# An antibody Fv against a bacterial YdhG-like domain

Target, a YdhG-like domain-containing protein: MEVARPGDRAVSWGWGPKKMSEAYAYALTYKDHVNLGFYRGADLPDPHGRLKGTGKSMRHLSIRHPDEVSDPAVRDLIVAAREERRKTLGLPG

Starting Fv: VH: QVQLQESGAELVRPGASVKLSCKASGYTSKKNAVNWVKQRPGQGLEWIGNILPATEITNYNQKFKDKATLTVDKSSNTAYIQLSSPTSEDSAVYYCTRVYNGRMYWGQGTTLTVSA VL: DIQLTQSPALMSASPGEKVTMTCSASSSVYGMYWYQQKPRSSPKPWIYLTNDLQSGVPARFSGSGSGTSYSLTISSMEAEDAATYYCQQNSGYSYTFGGGTKLELK

In silico complex, binder last:
Amino acid sequence: MEVARPGDRAVSWGWGPKKMSEAYAYALTYKDHVNLGFYRGADLPDPHGRLKGTGKSMRHLSIRHPDEVSDPAVRDLIVAAREERRKTLGLPG
Amino acid sequence: QVQLQESGAELVRPGASVKLSCKASGYTSKKNAVNWVKQRPGQGLEWIGNILPATEITNYNQKFKDKATLTVDKSSNTAYIQLSSPTSEDSAVYYCTRVYNGRMYWGQGTTLTVSA
Amino acid sequence: DIQLTQSPALMSASPGEKVTMTCSASSSVYGMYWYQQKPRSSPKPWIYLTNDLQSGVPARFSGSGSGTSYSLTISSMEAEDAATYYCQQNSGYSYTFGGGTKLELK
């Protein structure tokens, strides 16, 4: 589910409309890049150490070229984030 | 600050299995892989493979798949590389490396010499 | 499986000269990493993800590129910059290193 977040200047993706409990990823657009964020990023496998952030749970990576989202490692982060929330929310496969 | 301490230099005979270690200290994450890199004297850098401590999943350079075995001990924050049937081609410096929060960290290197 | 070709293999520069070296990939990669290595020393991380200078790296260094073509630039050569520079990619889960560019002080 894709949800516009006008107050955050963001778009998020989740299993429902609630940001804090149901969303697994967000995008923040800047002039020269997009930050792809993960609300539970600290819990995700990140073999290459691409995720940045020091907070309790949120992490992000910066995308400067659109083709960077084609990297299998980035795709696997997105899939892992989606699965983490699905399992935590008790939703079927 | 992350620091990677590798085991000391080793001299082994051909065929004698050898196991090198890399212990992490400071803030690290079991969700970031430990990579191993080989450098022969006067040569460039070769990636051997990596291991993700949280899952113990490994990825190997095909060249090293029958040579190297990567393991971890999560309780001691230590990664290992075991080299099977060493030959003189395995004489090199072996580095462990990790990335945390956008920073790359390298161990000091372990020199392995395989004698005649 | 992605091969990285560094050019030139050997170059020299006088103090104050602009230096540019390249790293070409056999297929598109999703960022490039650079290392500096001096004799009898371990490689030092230099540039992270194409253009992010690691701690302690002088501001005269920069990186750029995308797809199959990446470069490292020194805006004004200094004697301490003489070293071998390696590029590295990690798209997917396999790493590849380039063969190196040796930069000498002229």

The site centres on a target loop, Leu44 to Thr54, with a neighbouring acidic stretch from Asp67 to Asp76. HC and LC mark the binder's heavy and light chains, each numbered sequentially; unmarked residues are the target's. Every structure and binding outcome here is computed, not measured. Each mutant is compared with its parent, the best design so far.

## HC G102N + LC Y30P

Given HC G102N + LC Y30P, the Fv will likely bind worse. HC Asn102 rests against Lys52, which the glycine only grazed. LC Tyr30 lay across Asp67, Glu68, Ser70 and Asp71, whereas proline touches Arg50 and Glu68, and LC Leu49 leaves Arg50. Losing the broad aromatic surface may be the cost.

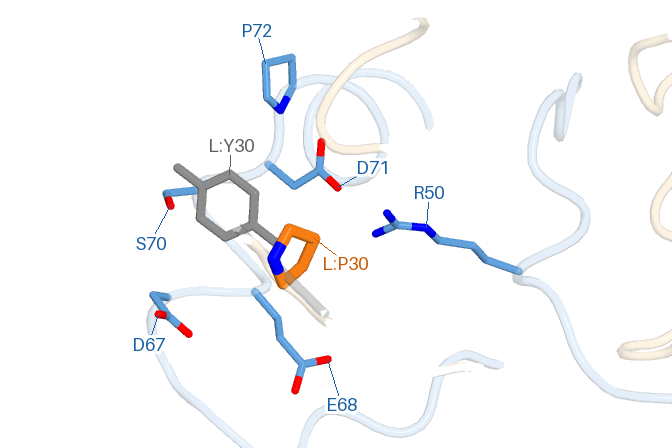
LC Y30P near Arg50, Asp67, Glu68 and Ser70 to Pro72, with the old side chain gray, the new orange and target residues blue. Only one of the repeated predictions is pictured each time, with dashes for its possible hydrogen bonds; the text goes by what most predictions agree on, which may be fewer bonds.

## HC V99T + LC G31H

With HC V99T + LC G31H, predicted recognition improves. HC Thr99 keeps valine's contact with Gly49 and adds His48. LC His31 hydrogen-bonds to Glu68, where glycine had no lasting contact. Nearby, LC Asn90 trades its backbone bond to His48 for a side-chain one, and LC Gly92 releases Asp71. Either swap could be responsible, and both pass into the new parent.

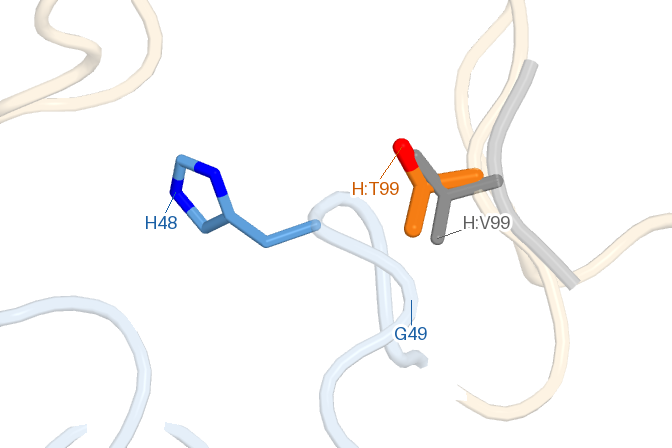
HC V99T beside His48 and Gly49.

## HC A33I + HC T99V

HC A33I + HC T99V gives a worse predicted binder. HC Ile33 keeps alanine's packing and backbone bond with Pro47, and HC Val99 still meets His48 and Gly49. LC Asn90, however, loses its hydrogen bond to His48. A branched residue against Pro47 may nudge the loop, though the contacts say little.

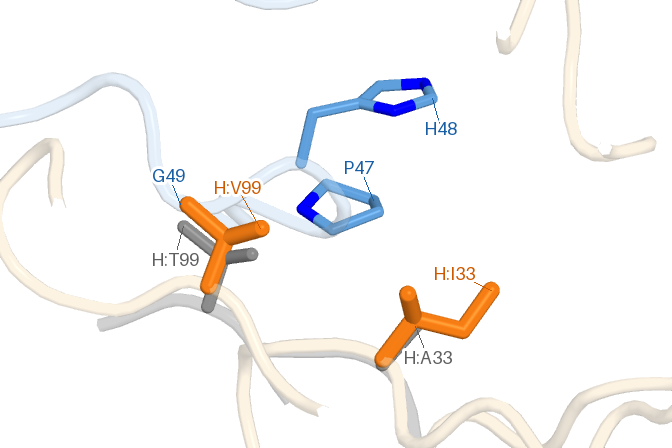
HC T99V and HC A33I around Pro47, His48 and Gly49.

## HC K31H + HC A33I

The HC K31H + HC A33I mutant is modelled as weaker than the parent. HC His31 still covers Asp43 to Pro45 but lacks lysine's hydrogen bond to the Asp43 backbone. HC Ile33 loses the backbone bond to Pro47, and HC Asn32, Leu52 and Thr99 release Asp46, Pro47 and His48 respectively. Isoleucine again looks too bulky, although it is never tested alone.

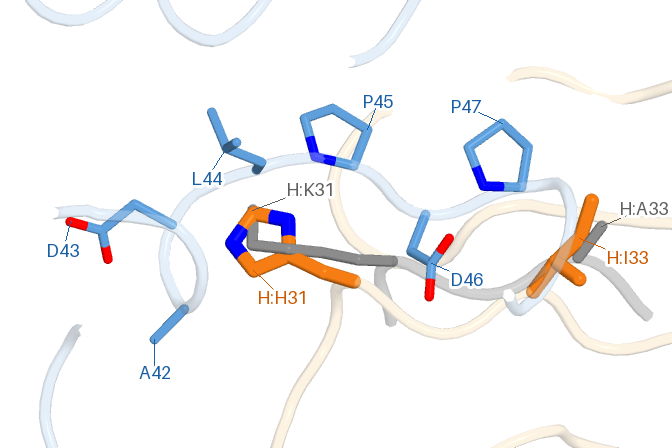
HC K31H and HC A33I along Ala42 to Pro47.

## HC L52I + HC G102D

In mutant HC L52I + HC G102D, computed binding is diminished. HC Ile52 touches Pro47 as leucine did. HC Asp102, replacing a barely engaged glycine, gains a backbone bond to Gly49, a salt bridge to Arg50 and packing against Lys52. These gains do not explain the decline; perhaps CDR-H3 needs glycine's conformational freedom.

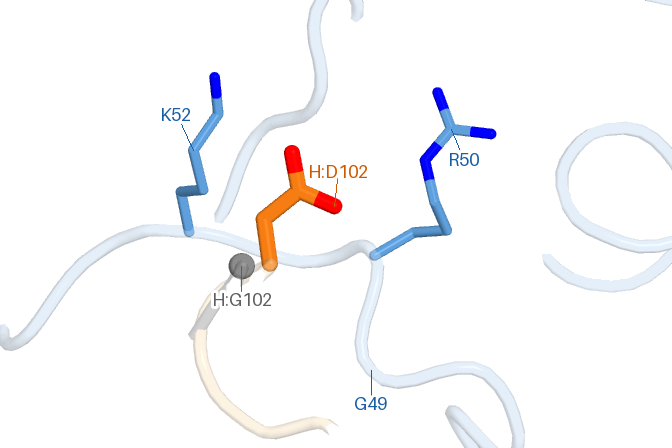
HC G102D with Gly49, Arg50 and Lys52.

## LC Y30N + LC Y93L

With LC Y30N + LC Y93L, predicted binding comes out far weaker. LC Tyr30 spanned Ser70 to Pro72, but asparagine reaches only Asp71. LC Tyr93 touched Pro47 and His48 and hydrogen-bonded to Asp76, while leucine holds nothing steadily. LC Asn90 shifts from His48 to Arg50, and LC Leu49 loses Arg50. Removing both rings seems to unseat the light chain.

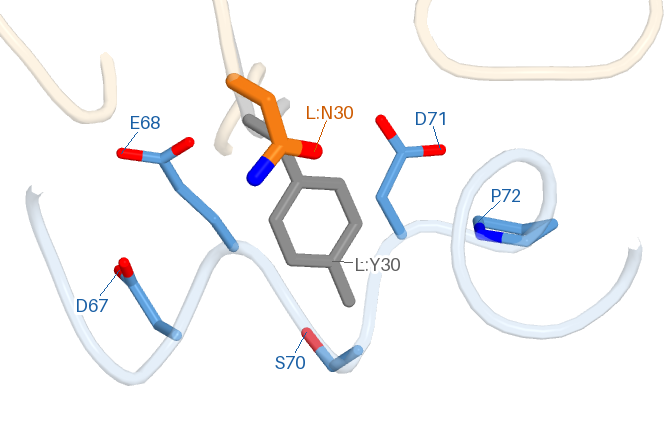
LC Y30N facing Asp67, Glu68 and Ser70 to Pro72.

## LC Y48R + LC L49Y

Given LC Y48R + LC L49Y, the Fv will likely bind much worse. LC Tyr48 only brushed His48 to Arg50, and arginine makes no stable contact. LC Tyr49 lies against Arg50, as leucine did. So little change leaves the drop unexplained, though added charge or bulk near Arg50 is suspect.

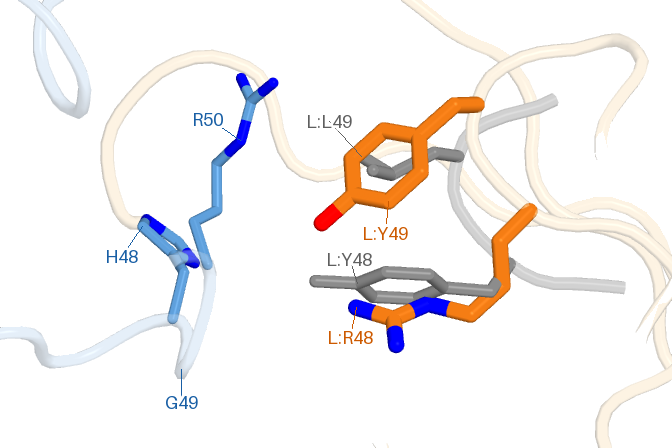
LC L49Y and LC Y48R near His48, Gly49 and Arg50.

## LC N90E + LC G92S

With LC N90E + LC G92S, recognition is expected to continue essentially unaltered. LC Glu90 reproduces asparagine's packing and hydrogen bond with His48, forming no salt bridge. LC Ser92 gives up glycine's faint touch on Pro72, and HC Thr99 loses His48. The parent stays.

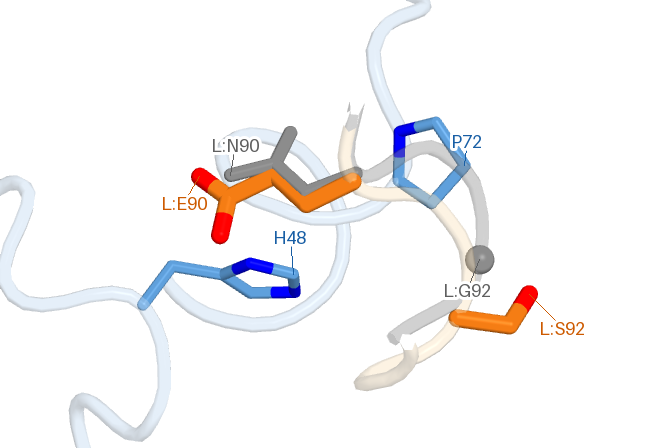
LC N90E and LC G92S with His48 and Pro72.

## HC K31R + LC D52H

HC K31R + LC D52H makes a much worse predicted binder. HC Arg31 keeps lysine's bonds to Asp43 and Asp46 and adds the Ala42 backbone, but loses Pro45. LC His52 touches Arg64, whereas aspartate skimmed Lys52, and LC Tyr93 leaves His48. Poorer fit at Pro45 could contribute, as could removing an acid near basic target residues.

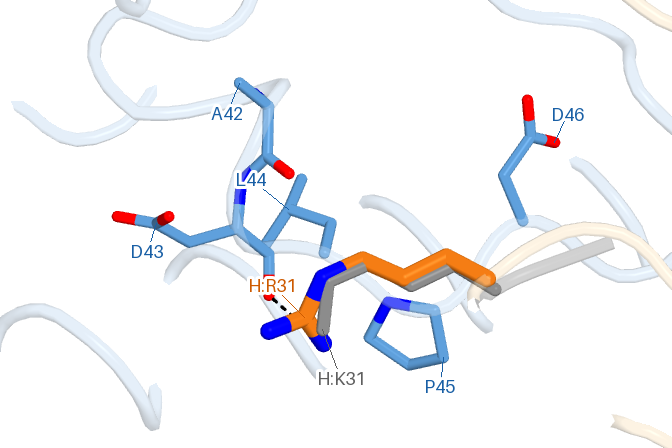
HC K31R along Ala42 to Asp46.

## HC T99I + LC L49Y

The HC T99I + LC L49Y mutant is modelled as far weaker. HC Ile99 meets His48 and Gly49 as threonine did, and LC Tyr49 keeps Arg50 while gaining a hydrogen bond to the Gly49 backbone. The contacts offer no explanation. Both mutants carrying LC Tyr49 fall steeply, suggesting that the ring crowds this spot, though isoleucine may share the blame.

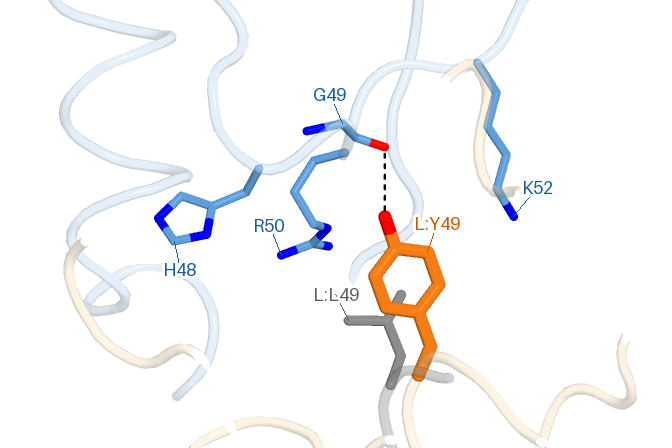
LC L49Y beside His48, Gly49, Arg50 and Lys52.

## LC Y48F + LC Y93S

In mutant LC Y48F + LC Y93S, computed binding is roughly preserved. LC Phe48, like the tyrosine, only skims the loop. LC Ser93 forfeits tyrosine's contacts with Pro47, His48 and Asp76. That ring thus looks dispensable, which points the earlier steep loss toward LC Y30N, leucine itself, or their combination.

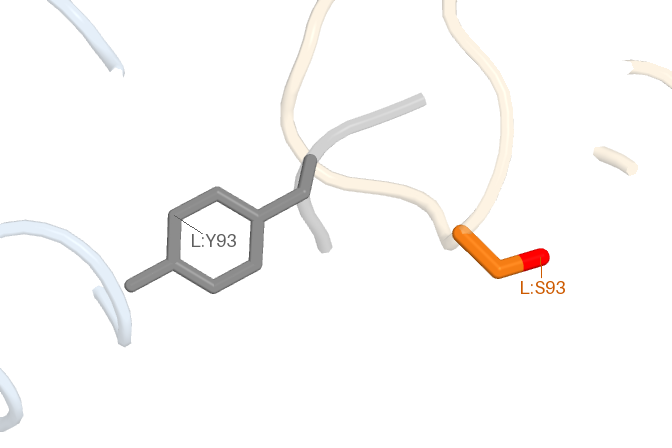
LC Y93S, with the old binder laid onto the new pose and no target residue near enough to draw.

## HC N32Q + LC N90D

With HC N32Q + LC N90D, predicted binding comes out stronger. HC Gln32 hydrogen-bonds to the Asp46 side chain, where asparagine bound its backbone. LC Asp90 keeps His48, adds a backbone bond to it and forms a salt bridge with Arg50, which LC Tyr33 now hydrogen-bonds too. HC Thr99 and LC Tyr93 lose His48, and the latter also Pro47.

Aspartate may position its charge better than the longer glutamate did, but glutamine's share cannot be separated. This mutant becomes the parent.

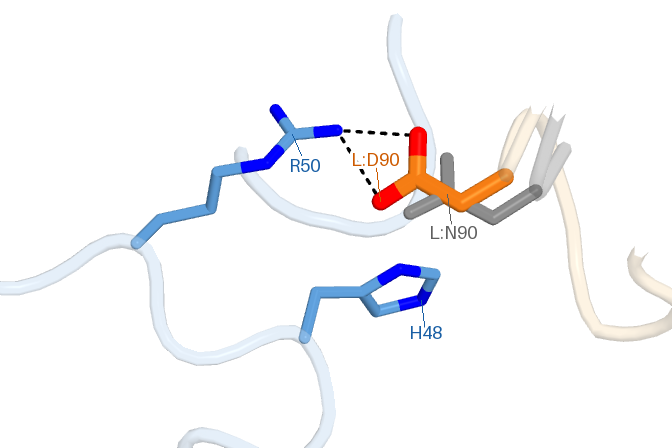
LC N90D with His48 and Arg50.

## HC T99V + HC M104G

Given HC T99V + HC M104G, the Fv will likely bind no differently. HC Val99 sits on Gly49 as threonine did, and neither residue at HC 104 engages the target. LC Tyr48 loses a hydrogen bond to the Gly49 backbone. Threonine's hydroxyl appears unnecessary in this parent.

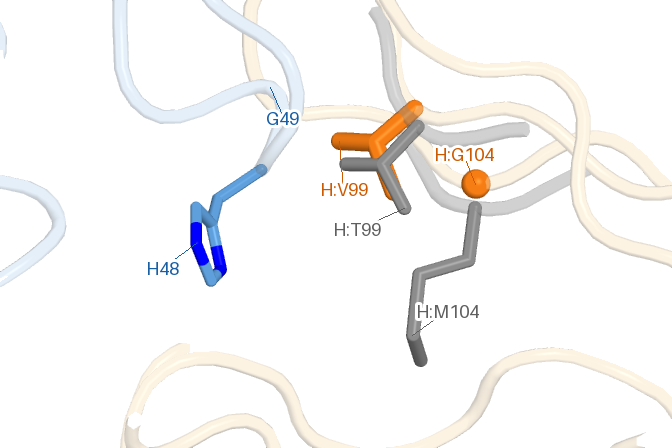
HC T99V and HC M104G, shown with His48 and Gly49.

## LC Y30F + LC D52E

With LC Y30F + LC D52E, predicted recognition is about unchanged. LC Phe30 covers Asp67, Ser70 and Asp71 like tyrosine and adds Glu68, so the ring seems to matter more than the hydroxyl. LC Glu52 reaches Lys52 for a salt bridge that the parent lacks, without net gain.

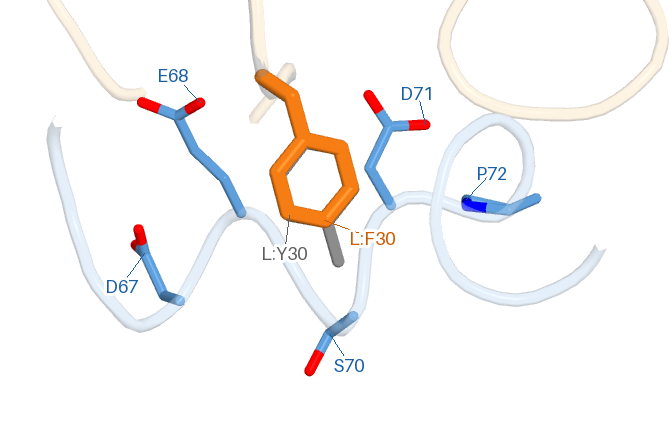
LC Y30F facing Asp67, Glu68 and Ser70 to Pro72.

## LC G92N + LC Y93D

LC G92N + LC Y93D brings no appreciable change in predicted binding. LC Asn92 only grazes His48, losing glycine's backbone bond, and LC Asp93 drops tyrosine's bond to Asp76. HC Gln32 gains packing on Asp46. This end of CDR-L3 again seems tolerant.

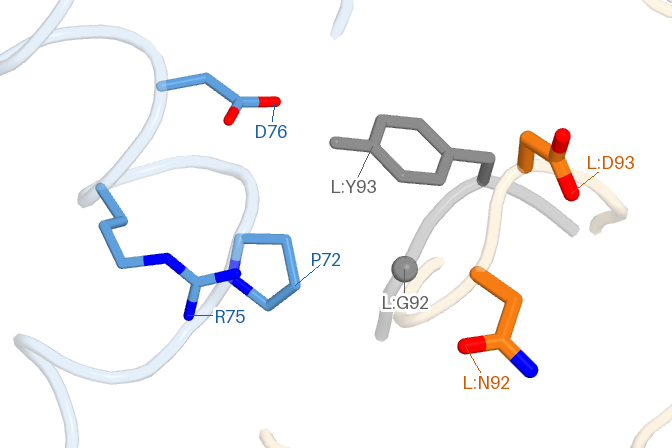
LC G92N and LC Y93D, shown with Pro72, Arg75 and Asp76.

## What the target wants

The best design carries HC N32Q + HC V99T + LC G31H + LC N90D. Its modelled interface is confident, and it is predicted to bind far better than the starting Fv.

Final Fv: VH: QVQLQESGAELVRPGASVKLSCKASGYTSKKQAVNWVKQRPGQGLEWIGNILPATEITNYNQKFKDKATLTVDKSSNTAYIQLSSPTSEDSAVYYCTRTYNGRMYWGQGTTLTVSA VL: DIQLTQSPALMSASPGEKVTMTCSASSSVYHMYWYQQKPRSSPKPWIYLTNDLQSGVPARFSGSGSGTSYSLTISSMEAEDAATYYCQQDSGYSYTFGGGTKLELK

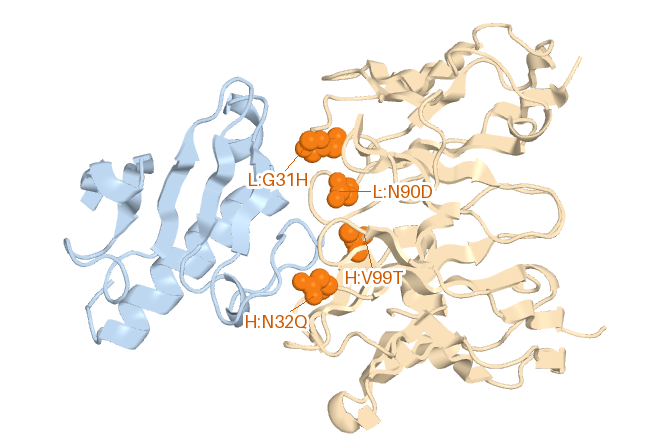
The final complex, target pale blue and binder pale orange, with side chains that differ from the start as orange spheres.

The predictions favor a close grip on the target from Asp43 to Arg50, though every swap was tested in a pair. On the heavy side, that means HC Lys31 along Asp43 to Pro45, polar HC Gln32 at Asp46, small HC Ala33 with HC Leu52 against Pro47, and a compact threonine or valine at HC 99 over Gly49.

On the light side, they favor a short acid at LC 90 serving both His48 and Arg50, leucine at LC 49, and an aromatic ring at LC 30 over Asp67, Ser70 and Asp71. LC His31 arrived with a predicted gain, but its Glu68 bond is not among the final contacts. LC 92 and 93 accept some small polar residues.

The predictions argue against extra bulk at HC 33 or LC 49, replacing HC Lys31 or HC Gly102, arginine at LC 48, and losing the LC 30 ring. An added hydrogen bond or salt bridge does not by itself promise better predicted binding.